# Mutating an antibody against a Fis-like protein

The target is a putative Fis-like DNA-binding protein from Nevskiaceae.

Target sequence: MDDYFSSLNGHAPAELYEMILGQIEPPLLRATLRYCDHNQSRAAEMLGLNRATLRKKLRQHRITAKPEH

Starting antibody Fv, numbered sequentially along each chain: VH: QVQLVQSGGGVVQPRRSLRLSCAASGFTFSSYLMHWVRQAPGKGLEWVAVINDYGDQTYYADSVKGRFTVSRDNSKNTLYLQMNSLRAEDTSVYYCAREIVLVLSSGYSYYFMDTWGQGTLVTVSS VL: QPVLTQPPSASGSPGQRVTISCSGSSSNGGIYNFNWYQQLPGTAPKLLIYSNSNRASGVPDRFSGSKSGTSASLAISGLQSEDEAVYYCAAIDTNIQTPSVFGGGTKLTVL

A model of the two together, with the target as the first chain:
Amino acid sequence: MDDYFSSLNGHAPAELYEMILGQIEPPLLRATLRYCDHNQSRAAEMLGLNRATLRKKLRQHRITAKPEH
Amino acid sequence: QVQLVQSGGGVVQPRRSLRLSCAASGFTFSSYLMHWVRQAPGKGLEWVAVINDYGDQTYYADSVKGRFTVSRDNSKNTLYLQMNSLRAEDTSVYYCAREIVLVLSSGYSYYFMDTWGQGTLVTVSS
Amino acid sequence: QPVLTQPPSASGSPGQRVTISCSGSSSNGGIYNFNWYQQLPGTAPKLLIYSNSNRASGVPDRFSGSKSGTSASLAISGLQSEDEAVYYCAAIDTNIQTPSVFGGGTKLTVL
């Protein structure tokens, strides 16, 4: 992040925050699911999200989640 | 220096198959969703297919569903389009394109295609 | 499922301002984010404008985009001969499972 901001030379691309979230969220969600053995309730709790919000993010990023037991 | 270099086009007879390739360089290919878009001669752009970063979810236009298969090999930085049961109306220049996603504070996401390959002509004729 | 309608052609003289419209049908409540792509003769499409009004890298500031409701507009000021191209609008769907829809394209002629 610091290297990226140094390259901007006083300029910022439009919608930088939204663009960075688009790149950060998929690996975060995948890693958290993996850590939680694909338990979405546990992953949502770990992320500080309700389960409905987690499911929405998985759908929007086209991330496949394994079934819960 | 993001690049998408396409290959695999040509002239084929109806009901035959062809596979297109799109080789990526200059970015982490495995982190991006990829699209195929086609353009019939003298016509506009038509979206064909999308594949997610892992390659485990795909989505198709109704005009090609069941006949075309998009796939990727992330170890080779290459996107593919397998086109089966080709028809005359499939004659087009086929483009691959990289998707960029924006995540809004509202919770909605939207996207655009920031980098396109040079295009590959597929001609289906007898 | 939305349909994007563009005029099939537009024209202007060098130095003038031209505006290309893109009208969307309201199929899901009418909130669209629009992209614009430029296709020079014999080349692949190139991203010009994303998210209604943001210029892609390397795009001169004489290109501008705007949105009003379900419609978008691309304006080109200081028209130059190299601006002769086909311009496509695209709408971003609100569900990542449904892809962008393209307009039919507008062929811009520089007189």
């Amino acid at each position: 992040m610091d290297d990226y901001f140094s390259s901007l030379n006083g300029h910022a691309p439009a919608e930088l925050y939204e663009m960075i979230l688009g790149q950060i969220e998929p690996p975060l969600l995948r890693a958290t699911l993996r850590y939680c053995d694909h338990n979405q309730s546990r992953a949502a709790e770990m992320l500080g999200l309700n389960r409905a919000t987690l499911r929405k993010k998985l759908r929007q990023h086209r991330i496949t989640a394994k079934p819960e037991h | 220096q993001v690049q998408l270099v396409q290959s695999g086009g040509g002239v084929v007879q109806p009901r035959r198959s062809l596979r297109l390739s799109c080789a990526a360089s200059g970015f982490t290919f495995s982190s991006y969703l990829m699209h195929w878009v086609r353009q019939a001669p003298g016509k506009g752009l038509e979206w064909v297919a999308v594949i997610n970063d892992y390659g485990d979810q795909t989505y198709y236009a109704d005009s090609v569903k069941g006949r075309f298969t998009v796939s990727r090999d992330n170890s080779k930085n290459t996107l593919y389009l397998q086109m089966n049961s080709l028809r005359a109306e499939d004659t087009s220049v086929y483009y691959c394109a990289r998707e960029i996603v924006l995540v809004l504070s509202s919770g909605y996401s939207y996207y655009f295609m920031d980098t396109w390959g040079q295009g590959t002509l597929v001609t289906v004729s007898s | 499922q939305p349909v994007l309608t563009q005029p099939p052609s537009a024209s202007g003289s060098p130095g003038q301002r031209v505006t290309i419209s893109c009208s969307g049908s309201s199929s899901n409540g009418g909130i669209y984010n629009f992209n614009w792509y430029q296709q020079l003769p014999g080349t692949a499409p190139k991203l010009l404008i994303y998210s209604n009004s943001n210029r892609a890298s390397g795009v001169p500031d004489r290109f501008s985009g705007s949105k009003s409701g379900t419609s978008a507009s691309l304006a080109i000021s200081g028209l130059q001969s190299e601006d002769e191209a086909v311009y496509y609008c695209a709408a971003i769907d609100t569900n990542i499972q449904t892809p962008s829809v393209f307009g039919g394209g507008t062929k811009l002629t520089v007189l």

Nothing here is tested at the bench: the structures and all effects on binding are model predictions.

## CDR-H2 and its neighbours

Q: VH Gln57 in CDR-H2 hydrogen-bonds to target Thr64, while VH Tyr108 in CDR-H3 grazes target Lys56 and Gln60. What does VH Q57V/Y108D do?

A: Predicted binding improves, and this becomes the running best. VH Val57 packs against target Arg62 and Thr64, and VH Asp108 gains a salt bridge with target Lys56 and a hydrogen bond to Gln60. Charge pairing plausibly helps, though either mutation could be responsible.

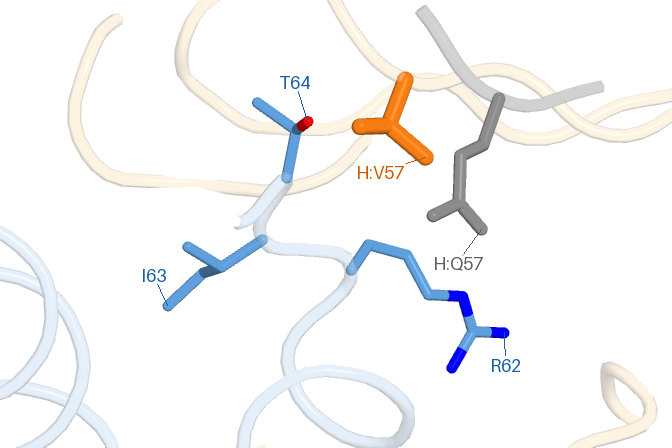
VH Q57V beside target Arg62, Ile63 and Thr64, with the old side chain gray, the new one orange and target residues blue. Throughout, dashed lines are the polar contacts of just the one model drawn; the discussion ignores those that don't recur across predictions.

Q: VH Ser31 in CDR-H1 brushes target Gln23. VH Val103 in CDR-H3 lies against target Leu21 and Glu25 and shares a backbone hydrogen bond with Glu18. How does VH S31L/V103L fare?

A: Predicted binding is weaker. Both leucines keep the old contacts, but VH Val101 loses target Gly22 and VH Asp108 loses its bond to target Gln60. Extra bulk may displace the loop.

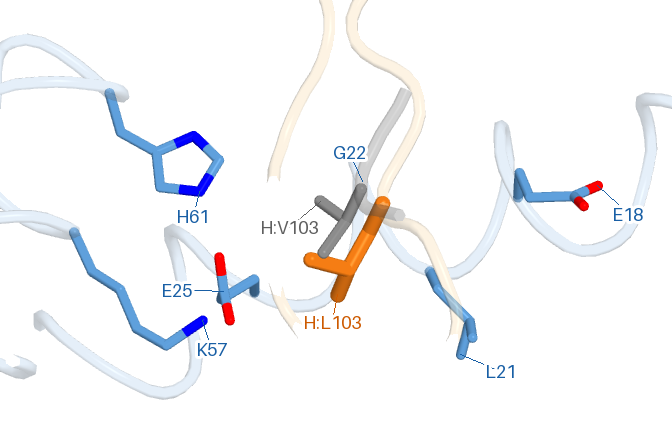
VH V103L among target Glu18, Leu21, Gly22 and Glu25.

Q: VH Asp56 in CDR-H2 only skims target Thr64 and Glu68. What follows from lengthening it with VH D56E?

A: The modelled interface deteriorates. The glutamate forms a salt bridge with target Arg30 and packs on Thr64, but VH Asp108 loses its bond to target Gln60. A new salt bridge need not mean a net gain.

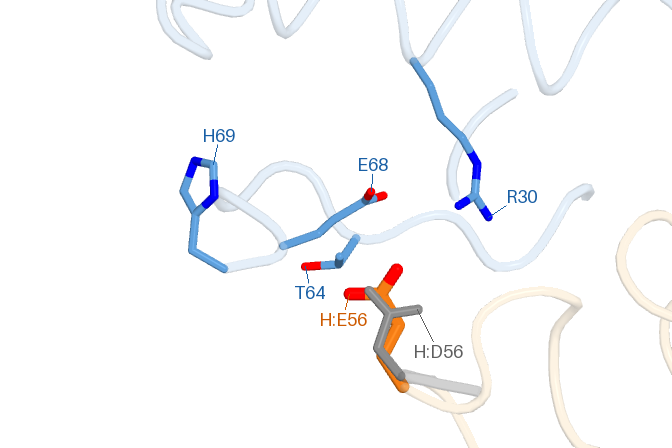
VH D56E near target Arg30, Thr64 and Glu68.

Q: And if that lightly engaged aspartate becomes small and neutral, in VH D56S?

A: Predicted binding is reduced. The serine hydrogen-bonds to target Glu68, while VH Val57 loses target Thr64 and VL Ser57 loses its bond to target Gly10. Since both replacements do worse, aspartate may support the loop's shape.

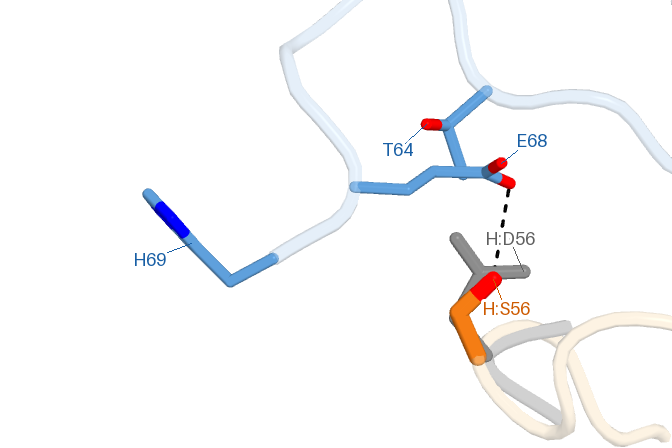
VH D56S near target Thr64, Glu68 and His69.

## Around CDR-H3 and CDR-H1

Q: VH Leu102 in CDR-H3 rests on target Glu18 and Met19. VL Ser57 in CDR-L2 touches target Gly10 and His11, bonding to the glycine's backbone. What happens with VH L102F/VL S57E?

A: By the model, this design is less likely to bind. The phenylalanine additionally reaches target Glu15, while the glutamate keeps the packing but drops the hydrogen bond. That loss or a poorly fitting ring could be the cost.

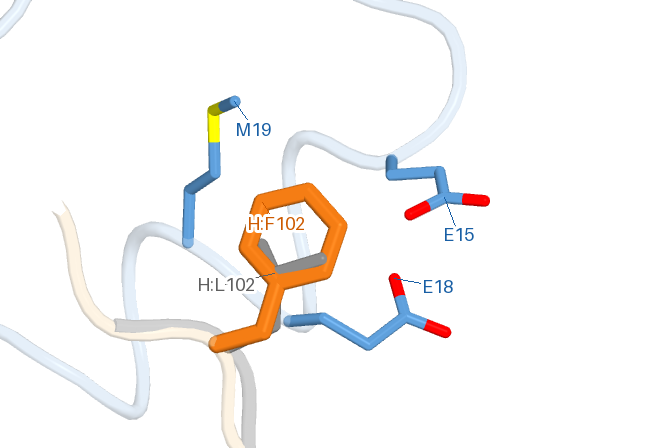
VH L102F beside target Glu15, Glu18 and Met19.

Q: VH Gly26 in CDR-H1 grazes target Ser6 and Ser7. What if it changes along with that same leucine, in VH G26P/L102T?

A: Predicted binding weakens. The proline has no lasting contact, and the threonine still meets target Glu18 and Met19. Smaller and more polar than leucine, it probably covers the methionine less well, though the proline may contribute.

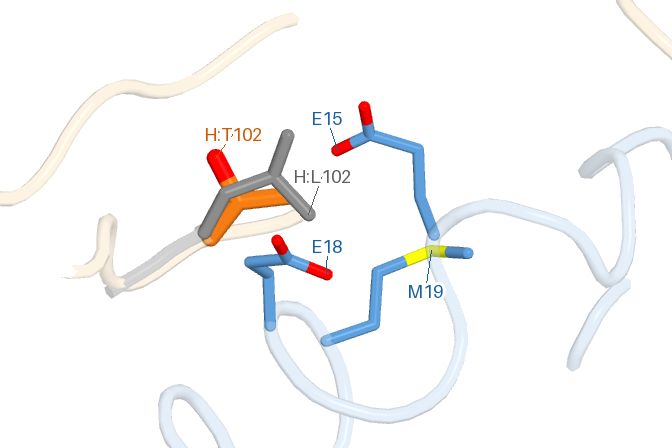
VH L102T beside target Glu15, Glu18 and Met19.

Q: What about VH G26P/S31H, which pairs that proline with a change to the serine brushing target Gln23?

A: Predicted binding is essentially unchanged, so the running best stays. The proline again sits clear, and the histidine only brushes target Gln23. Both positions seem peripheral, which casts more suspicion on the previous design's threonine.

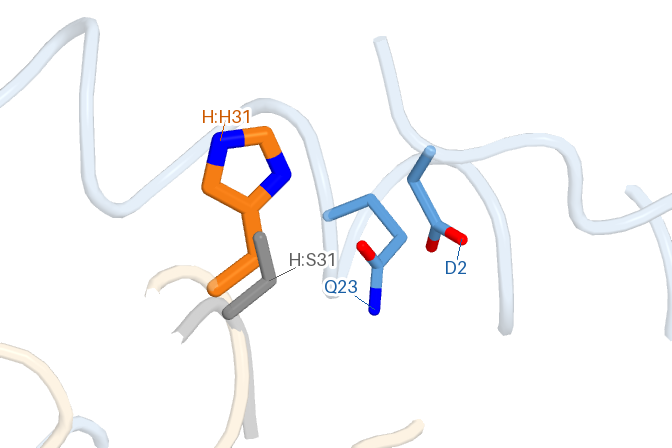
VH S31H with target Asp2 and Gln23.

Q: VH Leu33 in CDR-H1 packs against target Arg62, and VH Ser109 in CDR-H3 touches target Gln60, bonding to it through the backbone. What does VH L33F/S109K bring?

A: Predicted binding is far weaker, and the model cannot place the antibody reliably. Both side chains grow, and the lysine would sit near target Lys56 and Lys57, so crowding or repulsion is plausible.

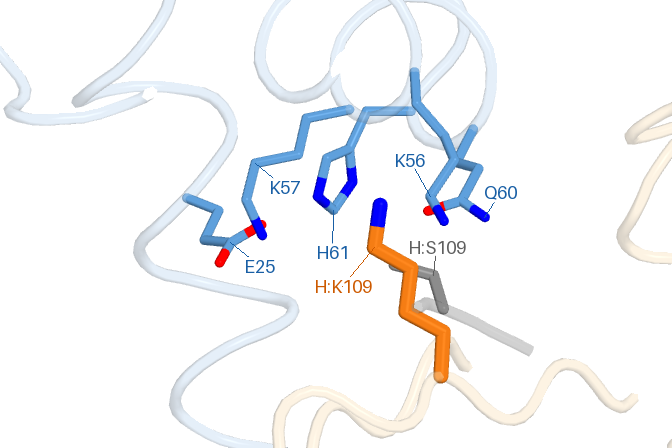
VH S109K overlaid on the running best's pose, near target Lys56, Lys57 and Gln60.

Q: VH Tyr32 in CDR-H1 hydrogen-bonds to target Ser7. What comes of removing its hydroxyl with VH Y32F?

A: The modelled interface holds about level, and the mutation is not kept. The ring packs against target Ser7 and Gln23, apparently making the hydrogen bond dispensable.

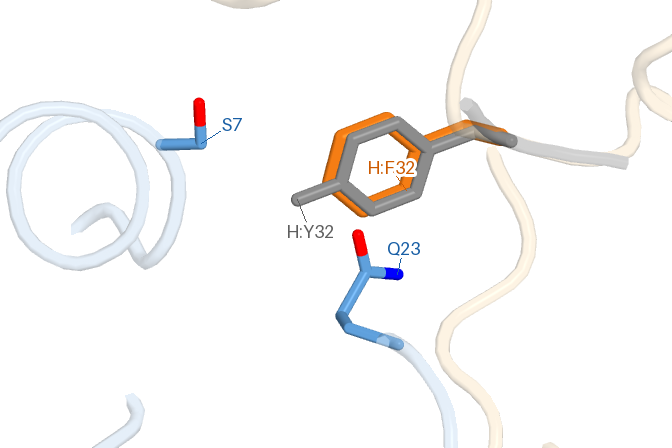
VH Y32F with target Ser7 and Gln23.

Q: In CDR-H3, VH Arg98 bonds to the backbone of target Ser7, and the backbone of VH Gly107 bonds to target Lys57. How does VH R98K/G107E do?

A: It is much less likely to bind, by the model, and no dependable pose emerges. Lysine may not reproduce arginine's hydrogen bonding, or glutamate may disturb the loop despite the nearby positive charge. The two cannot be separated here.

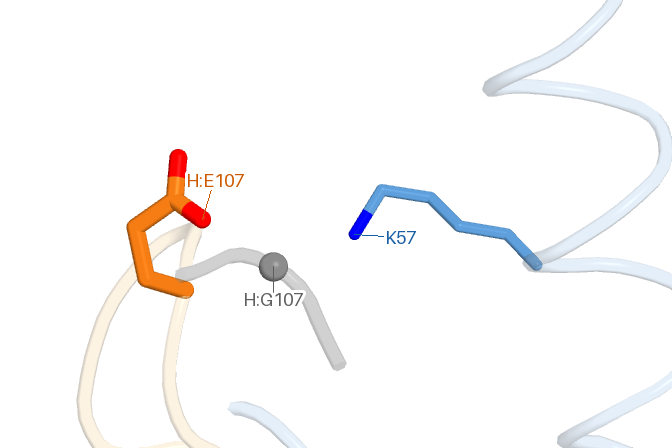
VH G107E overlaid on the running best's pose, beside target Lys57.

Q: What does VH L102N do alone, replacing the leucine on target Glu18 and Met19?

A: Predicted binding drops sharply, leaving the pose uncertain. Asparagine is close to leucine in size but polar, so this spot probably needs a hydrophobic side chain. Together with the phenylalanine and threonine designs, this suggests an aliphatic one of leucine's size.

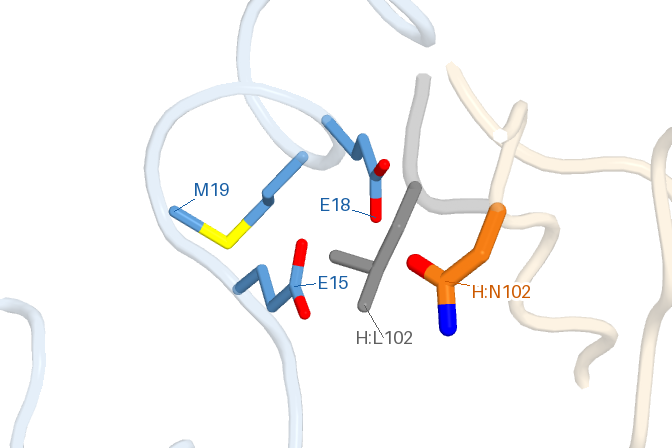
VH L102N with target Glu15, Glu18 and Met19.

## The light chain and CDR-H3

Q: VL Asn54 in CDR-L2 hydrogen-bonds to target Glu15, and VL Thr98 in CDR-L3 skims target Arg62. What is the effect of VL N54R/T98P?

A: Predicted binding is stronger, making this the running best. The arginine forms salt bridges with target Glu15 and Glu18, while the proline makes no steady contact. Matching this acidic patch likely outweighs lost contacts at target Ser7 and Asn9, though the proline could help by stiffening its loop.

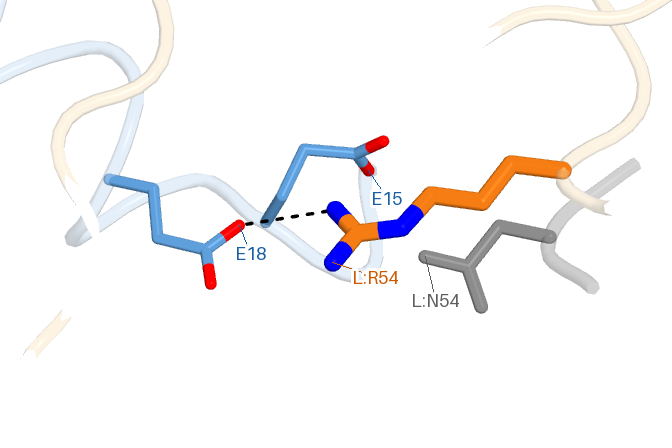
VL N54R with target Glu15 and Glu18.

Q: The backbone of VH Gly107 now bonds to target Gln60, and VL Thr94 in CDR-L3 lies against target Arg59 and Gln60. Where does VH G107L/VL T94S lead?

A: Predicted binding stays about the same, and neither mutation is carried forward. Both positions keep their contacts. A backbone bond needs no particular side chain, and evidently there is room for more than glycine here.

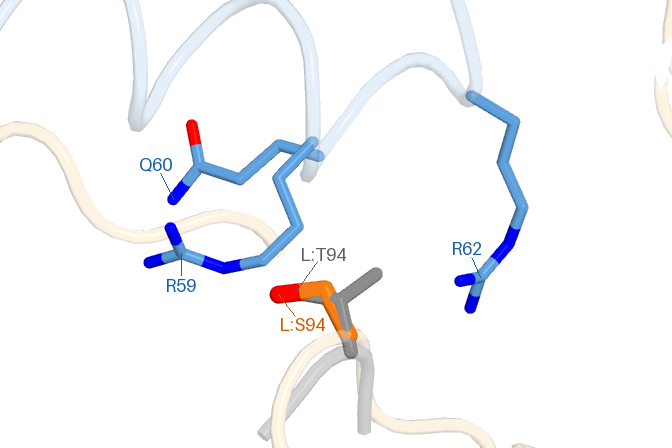
VL T94S beside target Arg59, Gln60 and Arg62.

Q: VH Tyr110 in CDR-H3 has no steady target contact in the running best. What happens with VH Y110R?

A: The modelled interface improves, and the arginine joins the running best. It makes no lasting contact either. Elsewhere, VH Tyr32 regains its bond to target Ser7 and VL Thr94 reaches target Arg62, but the contacts offer no direct explanation.

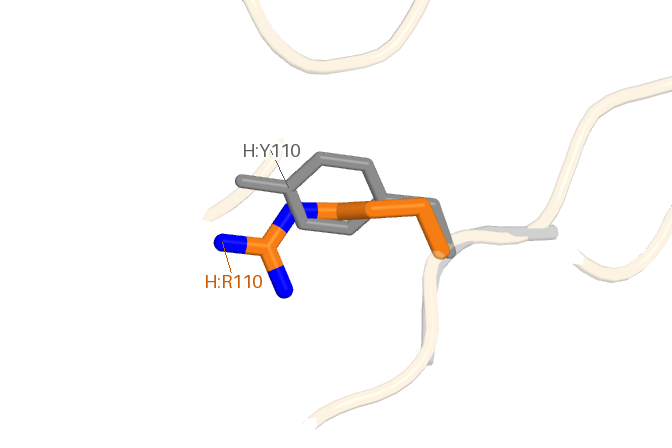
VH Y110R, with no target residue close enough to draw.

Q: VH Glu99 in CDR-H3 has no stable target contact, while VL Arg54 pairs with target Glu18. What about VH E99Q/VL R54N?

A: Predicted binding is reduced. The glutamine stays clear of the target, and the restored asparagine trades the salt bridge for a hydrogen bond to target Glu15. This supports a role for the arginine's charge without isolating it.

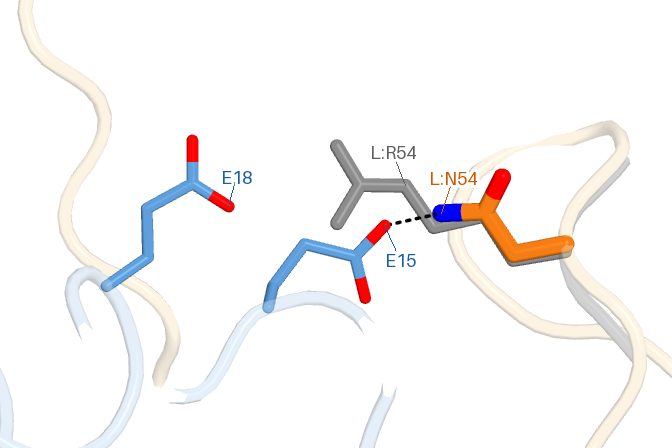
VL R54N with target Glu15 and Glu18.

Q: In CDR-H3, VH Asp108 pairs with target Lys56 and VH Asp114 touches target His11. How does VH D108A/D114T turn out?

A: The modelled interface deteriorates badly. Neither replacement keeps steady contact, and VH Gly107 and VL Thr94 also lose contacts around target Gln60. The salt bridge may anchor that region, although losing VH Asp114 could matter too.

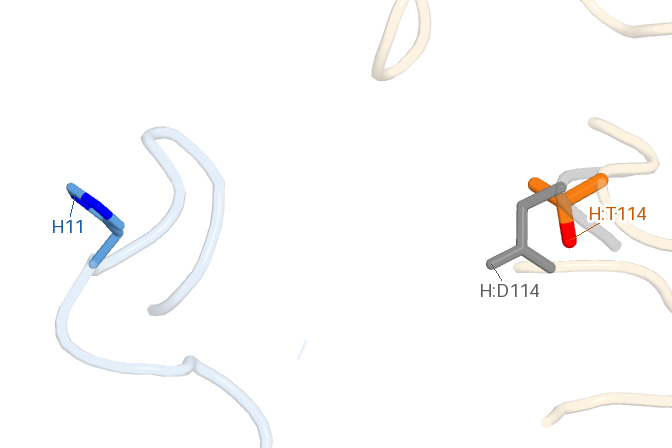
VH D114T beside target His11.

## The whole interface

The best design carries VH Q57V/Y108D/Y110R and VL N54R/T98P. Its predicted binding is far stronger than the start's, with moderate confidence in the modelled interface.

Final sequence: VH: QVQLVQSGGGVVQPRRSLRLSCAASGFTFSSYLMHWVRQAPGKGLEWVAVINDYGDVTYYADSVKGRFTVSRDNSKNTLYLQMNSLRAEDTSVYYCAREIVLVLSSGDSRYFMDTWGQGTLVTVSS VL: QPVLTQPPSASGSPGQRVTISCSGSSSNGGIYNFNWYQQLPGTAPKLLIYSNSRRASGVPDRFSGSKSGTSASLAISGLQSEDEAVYYCAAIDTNIQPPSVFGGGTKLTVL

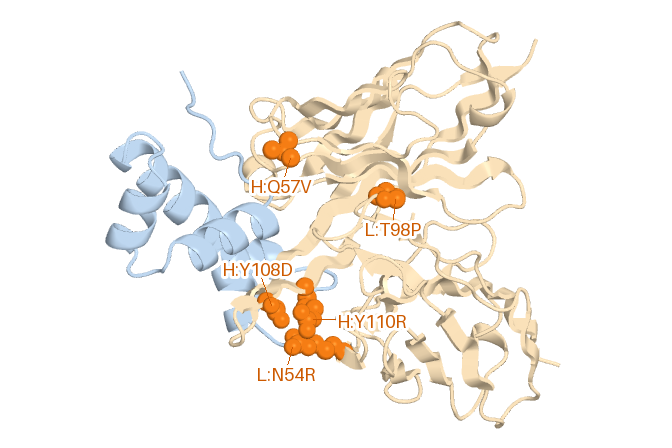
The final complex, with the target pale blue, the antibody pale orange and side chains that differ from the start as orange spheres.

The predictions favor a hydrophobic CDR-H3 segment on the target helix spanning Glu18 to Glu25. Leucine at VH 102 has the clearest support, alongside VH Val103 and its backbone bond.

They also favor complementary charges: VL Arg54 by target Glu18, VH Asp108 by target Lys56, and the untested VH Asp53 by target Arg30. VH Leu33, VH Val57 and VL Thr94 pack around target Arg62, and small VH Ser109 meets target Gln60. VH Asp56 and VH Arg110 are preferred for reasons the contacts leave unclear, while VH 32 accepts tyrosine or phenylalanine.

The model disfavors polar residues at VH 102 and either tested replacement of VH Asp56. Paired mutations also caution against enlarging VH 33, 103 or 109, changing VH Arg98 and Gly107 together, or stripping the charges from VH 108 and 114.